The target is a GNAT superfamily N-acetyltransferase from Nocardioides: MDAMVVRNLRPGDEQAVAALVASCSEECLRDRFFGVVADPVARLAAQVREAVWEGCATAAFGYGDVMVALAVGLPDRSGTTWDLGLLVCDEWQGVGVGTLLLHRLVSEAESAGALPVALVEAANARARRLARRLHRSRRGCSLRVEIA

The starting design is a 79-residue minibinder: MEKTYYVIYIIQANGRPIVIVIEDDDDAEELFPRWVEDLREDLEDMDAEVRYAEVTAEDEEEAIEKAEEIFEEYKKARR

The binder's second strand pairs with the target's backbone at Asp2, Met4 and Val6. Beside it, the binder's first helix lies against the target helix bearing Leu100, His103 and Arg104, and reaches toward target Arg133 and Arg138. All structures and binding effects here are inferred by computation; none is measured. Each variant is built on the current lead, initially the starting design.

Binder Ile18 touches target Trp92 and Val95, while binder Asp38 meets target His103 and Arg138. Do I18V and D38E leave the target bound more firmly? No, about as firmly, by prediction. Val18 keeps only Val95, and Glu38 trades the Arg138 salt bridge for a hydrogen bond to His103, perhaps an even exchange. Neither is kept.

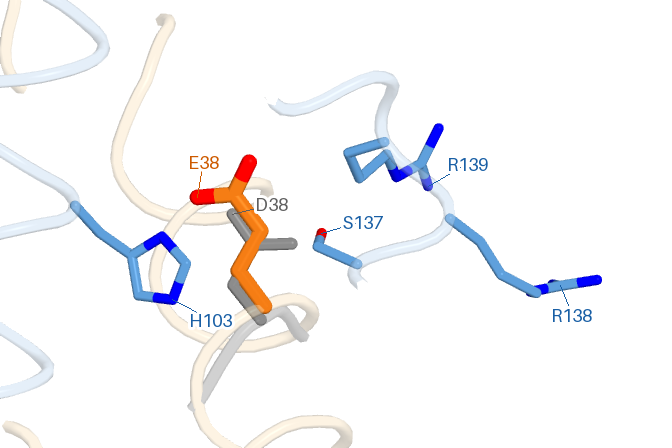
D38E is shown near target His103, Ser137 and Arg138, with the old side chain gray, the new one orange and target residues blue. Each close-up shows one of several predicted models, with close polar atoms joined by dashes; the text goes by what most predictions agree on, which may be fewer bonds.

Binder Glu60, in the second helix, rests on target Val5. Would E60Y be worth keeping? Not especially; predicted binding barely changes. Tyr60 retains Val5 and hydrogen-bonds to target Asp65, a bond that may do little more than replace one with water.

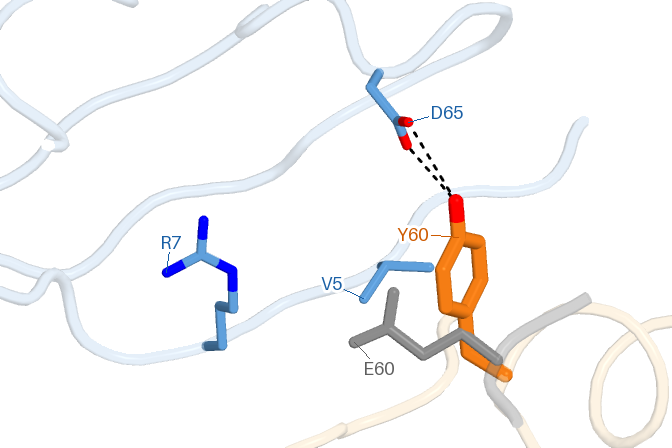
E60Y is shown with target Val5, Arg7 and Asp65.

Binder Arg16 forms salt bridges with target Asp2 and Glu91, Val19 lies against target Met1 and Ala3, and Asp38 pairs with target Arg138. Is binding preserved with R16S, V19W and D38T? No, it is predicted to fall. Ser16 finds no lasting partner, Trp19 keeps valine's contacts and Thr38 touches only target His103. Binder Pro17 loses its backbone bond to Asp2, suggesting a frayed strand pairing, though no single mutation can be blamed.

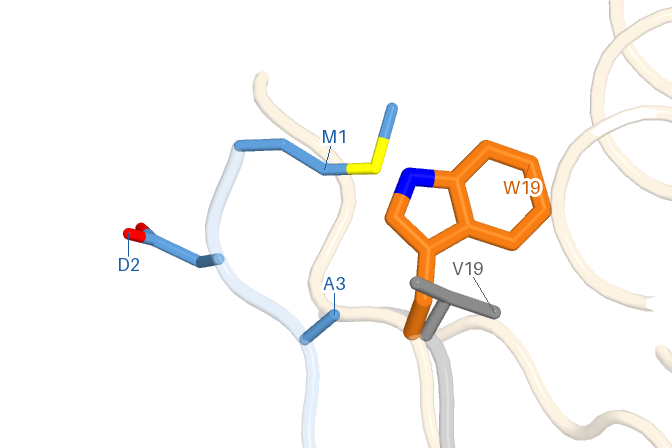
V19W is shown with target Met1, Asp2 and Ala3.

Next to Val19, which covers target Met1 and Ala3, binder Ile20 touches target Val6 and Leu100. Do V19L and I20Y tighten the hold? No, the modelled hold is about the same. Leu19 behaves like valine, while Tyr20 reaches target Met4, Val97 and Leu100 and hydrogen-bonds to nearby backbone. Losses elsewhere, including binder Trp35's bond to target Ser107, may offset these gains.

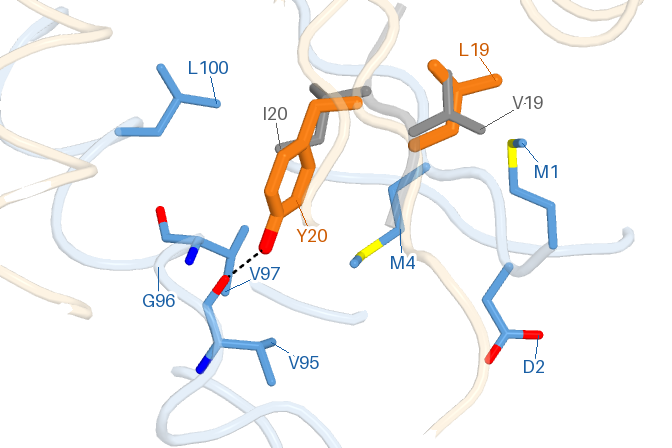
V19L and I20Y are shown with target Met1, Met4, Val97 and Leu100.

Binder Ile10 sits against target Gly96, and binder Gln12 grazes target Gly94 and Val95. Would I10Q and Q12D be worth adopting? No, predicted binding declines sharply. Gln10 only brushes Val95, and Asp12 has no stable contact. Polar and charged groups may be costly beside this largely nonpolar loop, but the two effects cannot be separated.

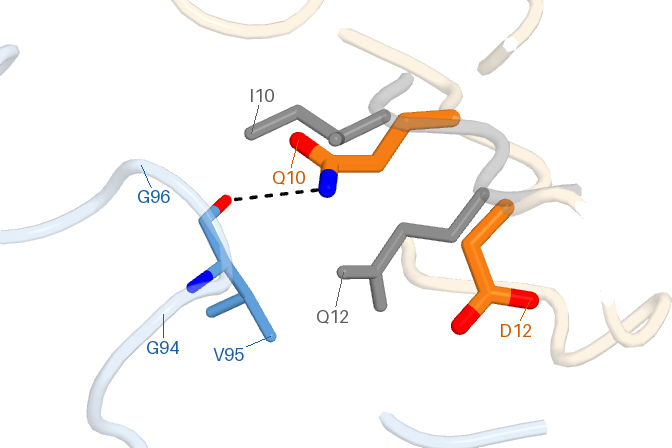
I10Q and Q12D are shown with target Gly94, Val95 and Gly96.

Binder Pro17 touches target Met1 and bonds to the backbone of target Asp2. Does binding survive P17A together with I10V, which shortens the side chain on target Gly96? Yes, it is essentially preserved in the model. Ala17 keeps both contacts, while Val10 merely skims target Val95. The Gly96 contact thus seems dispensable, at least while position 10 stays nonpolar.

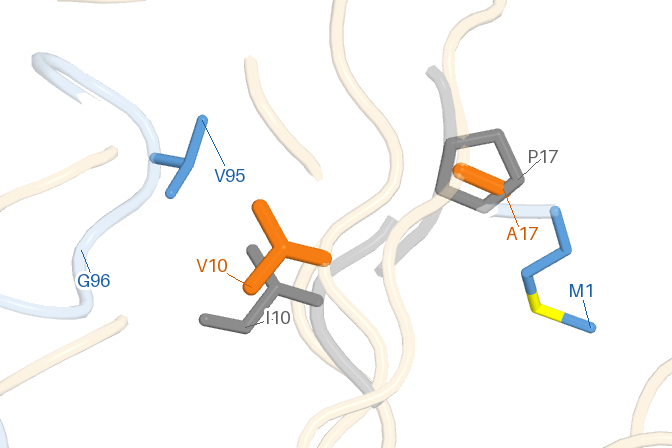
P17A and I10V are shown with target Met1, Val95 and Gly96.

Binder Ile18 meets target Trp92 and Val95, and its neighbor Val19 meets target Met1 and Ala3. Is the target held more firmly after I18V and V19A? No, just as firmly, the prediction says. Both smaller residues keep those partners, and the strand pairing persists, probably because backbone hydrogen bonds need little side-chain bulk.

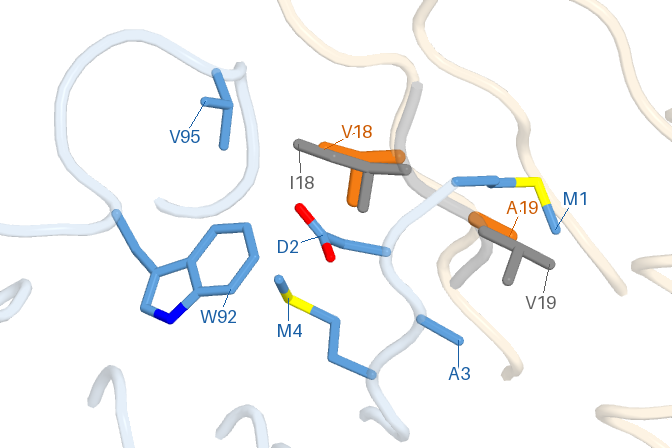
V19A and I18V are shown with target Met1, Ala3, Trp92 and Val95.

Binder Arg16 leans on target Trp92 and pairs with target Asp2 and Glu91. Would R16M be worth keeping? Not especially; computed binding hardly moves. Met16 gives up both salt bridges and only grazes target Met1. Charge pairs on a loop may earn little because water competes for them.

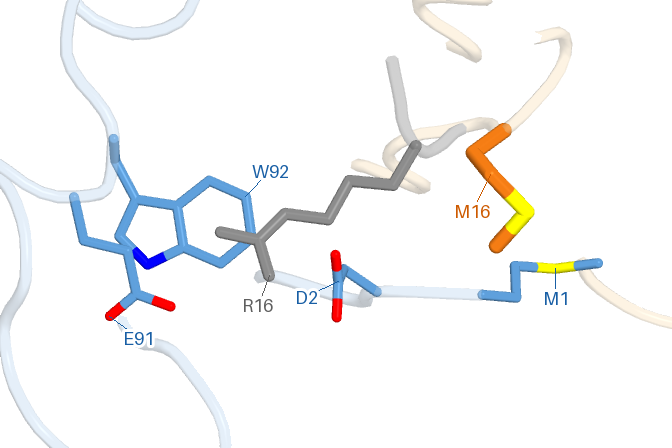
R16M is shown with target Met1, Asp2, Glu91 and Trp92.

Binder Trp35, in the first helix, lies across target Leu100, His103 and Arg104 and hydrogen-bonds to target Ser107. Is binding preserved in the W35D variant? No, predicted binding is reduced. Asp35 still touches Leu100 and forms a salt bridge with Arg104, but loses His103 and Ser107. A charge pair apparently cannot replace the broad indole ring.

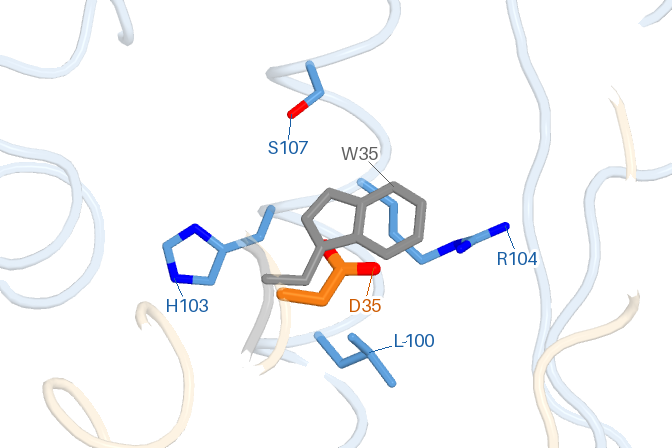
W35D is shown with target Leu100, His103, Arg104 and Ser107.

Binder Asp38 touches target His103 and pairs with target Arg138. Does reversing its charge with D38R give a firmer grip? No, the predicted grip is much the same. Arg38 keeps His103 and hydrogen-bonds to the backbone of target Ser137 and Arg139, so the original salt bridge appears replaceable. The starting design remains the current lead.

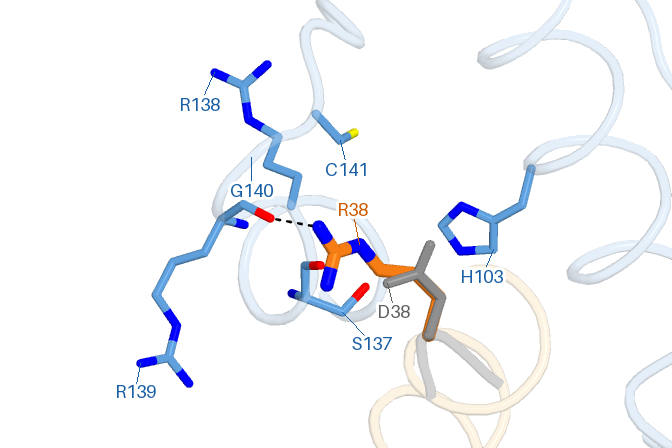
D38R is shown with target His103, Ser137, Arg138 and Arg139.

Binder Asp27 sits in a loop close to target Glu108. Would D27I be worth adopting? Yes, predicted binding improves, and this variant becomes the current lead. Ile27 rests against Glu108, and binder Asp25 gains a salt bridge with target Arg104. The likely benefit is relief of the repulsion between two negative side chains.

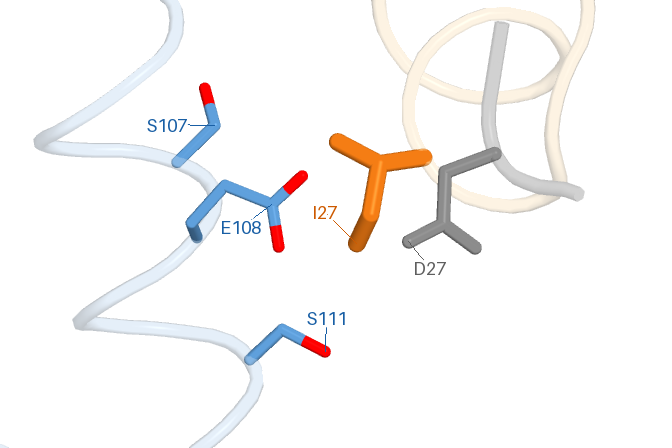
D27I is shown with target Ser107, Glu108 and Ser111.

Binder Val19 contacts target Met1 and Ala3, and binder Ile20 contacts target Val6 and Leu100. Is binding preserved with V19A and I20L? Preserved and improved, by prediction, so both enter the current lead. Ala19 keeps valine's contacts, Leu20 nestles against target Met4, Val97 and Leu100, and binder Trp35 and Leu39 regain Leu100. Tyrosine reaches the same patch without a net gain, so leucine may fit it better, although neither mutation is tested alone.

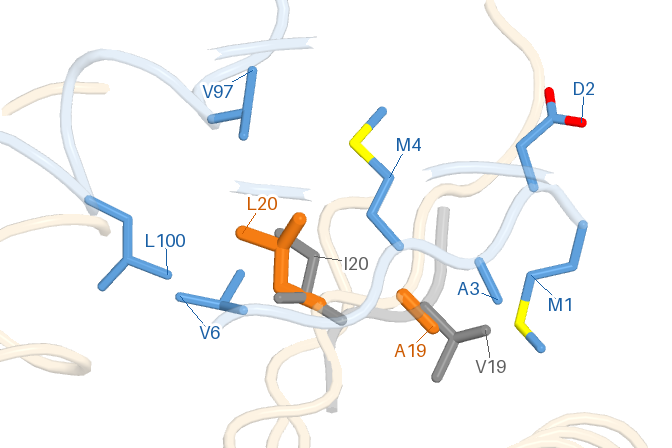
V19A and I20L are shown with target Ala3, Met4, Val97 and Leu100.

Binder Ile27 touches target Glu108, Asp38 engages target His103 and Arg138, and Met46 lies on target Arg133. Do I27N, D38N and M46E leave the target bound more firmly? Yes, more firmly in the model, and all three join the current lead. Asn27 only brushes Glu108, Asn38 keeps the His103 hydrogen bond, and Glu46 has no settled partner. Binder Asp42 gains a backbone hydrogen bond with Arg133, but the contacts do not clearly explain the gain. Position 27 does remain uncharged.

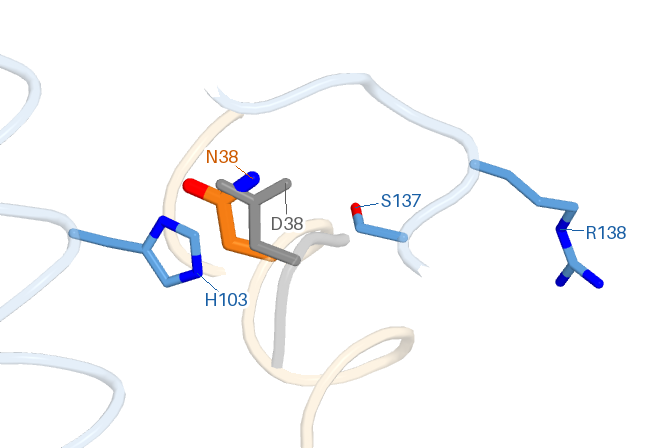
D38N is shown with target His103, Ser137 and Arg138.

Binder Asp42 hydrogen-bonds with target His103 and Arg133 and touches target Leu134. Would D42S be worth keeping? Not especially; expected binding barely shifts. Ser42 maintains both hydrogen bonds and leans on Arg133, suggesting that a small polar residue can do the same job.

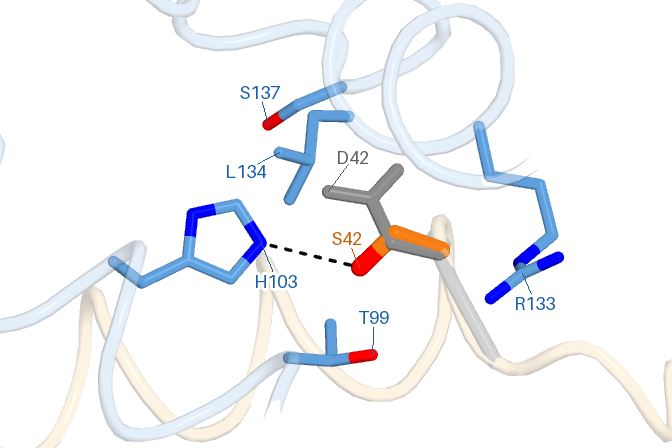
D42S is shown with target His103, Arg133 and Leu134.

Binder Ile18 still lies against target Trp92 and Val95. Is binding preserved with I18V alone? Yes, it is predicted to be essentially unchanged. Val18 keeps Val95 and loses Trp92, which therefore seems a minor contact. The current lead retains isoleucine.

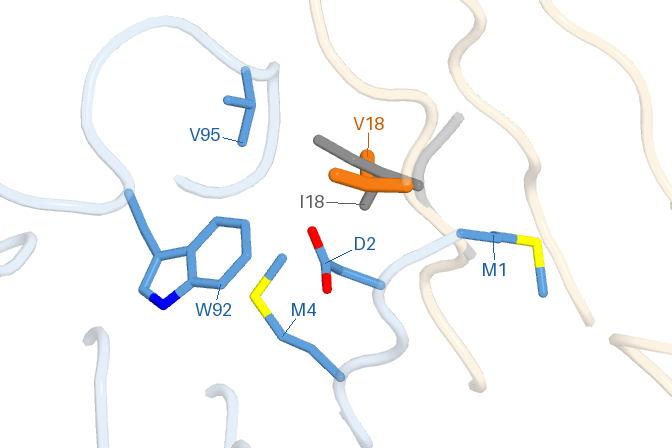
I18V is shown with target Met4, Trp92 and Val95.

Binder Ile22 covers target Val6 and Leu100, while binder Asn38 and Asp42 both hydrogen-bond to target His103. Do I22K, N38K and D42N strengthen the hold? No, the predicted hold is far weaker. The model cannot place the binder reliably, so new contacts cannot be read. Burying lysine in a nonpolar patch is a plausible cause, but the other mutations may contribute.

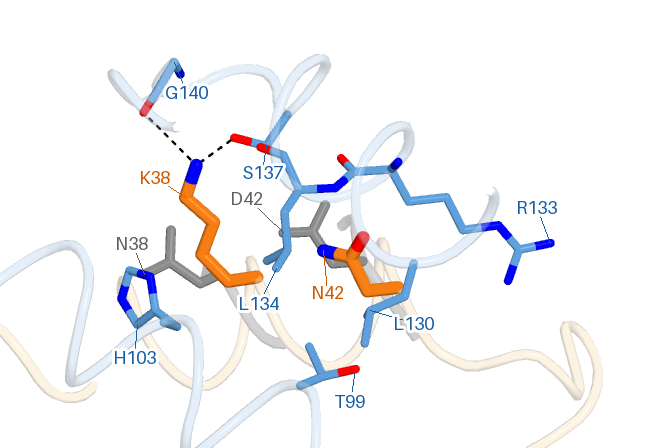
D42N and N38K are shown with target Thr99, His103, Arg133 and Ser137.

Binder Val21 pairs through its backbone with target Met4 and Val6, and binder Glu44 forms a salt bridge with target Arg126. Would V21D and E44Q be worth adopting? No, predicted binding drops steeply, and no trustworthy bound arrangement emerges. Aspartate is a poor strand former and may disrupt the pairing, though losing the charge at position 44 could also matter.

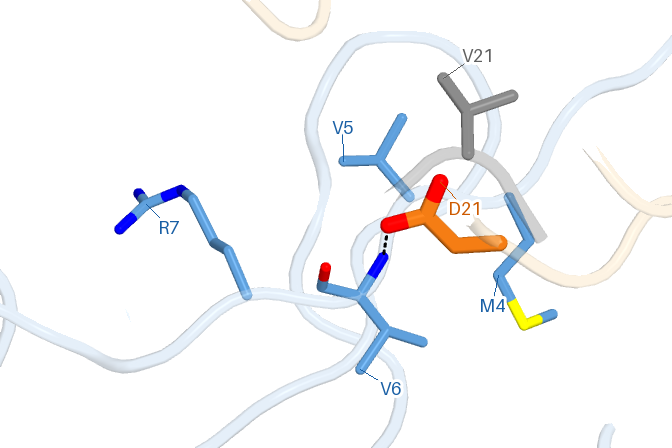
V21D is shown with target Met4, Val5, Val6 and Arg7.

Binder Leu43 lightly brushes target Val95, Gly96 and Arg133, while binder Glu44 reaches target Arg126 and Arg133. Is binding preserved with L43V and E44D? No, it is reduced in the prediction. Neither shorter side chain keeps a lasting target contact. Since the charge is unchanged, lost reach is a likely reason, at either position or both.

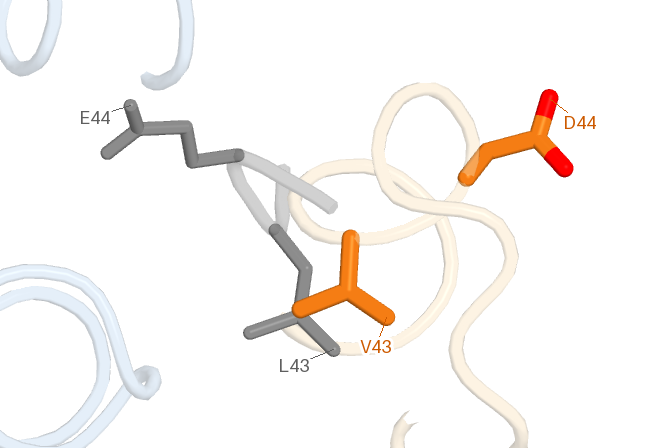
E44D and L43V are shown with the old binder laid onto the new pose and no target residue drawn.

The best design carries V19A, I20L, D27N, D38N and M46E. It is predicted to bind far better than the start, through a confidently modelled interface: MEKTYYVIYIIQANGRPIALVIEDDDNAEELFPRWVENLREDLEDEDAEVRYAEVTAEDEEEAIEKAEEIFEEYKKARR

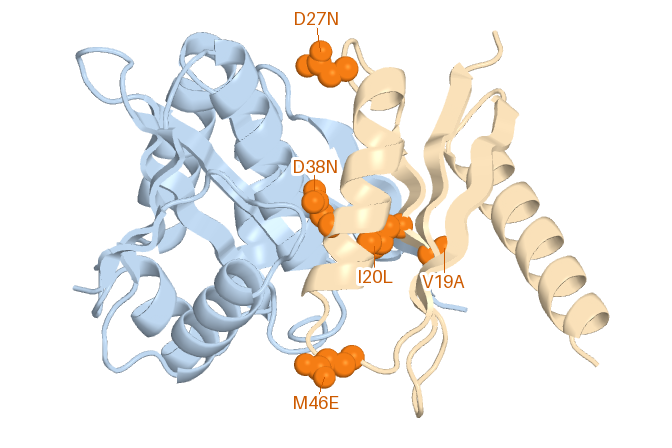
The whole final complex is shown with the target pale blue, the binder pale orange and side chains that differ from the start as orange spheres.

The predictions favor a binder whose positions 17, 19, 21 and 23 pair with the backbone of target Asp2, Met4 and Val6. Alanine suffices at 17 or 19, while 21 is best left as a strand-friendly valine. They also favor nonpolar cover around target Leu100, supplied by binder Leu20, Ile22, Leu39 and the large ring of Trp35. Around this core, they favor an uncharged residue at 27 near target Glu108, a small hydrogen-bonding residue at 42 for target His103, and the full length of binder Leu43 and Glu44. Binder positions 16, 18, 38 and 60 tolerate some change, and extra hydrogen bonds alone bring little predicted gain.

The predictions argue against aspartate at binder positions 27 and 35. Less certainly, because these mutations come in groups, they argue against charges at 21 and 22, a polar residue at 10 with an acid at 12, and tryptophan at 19 alongside serine at 16 and threonine at 38.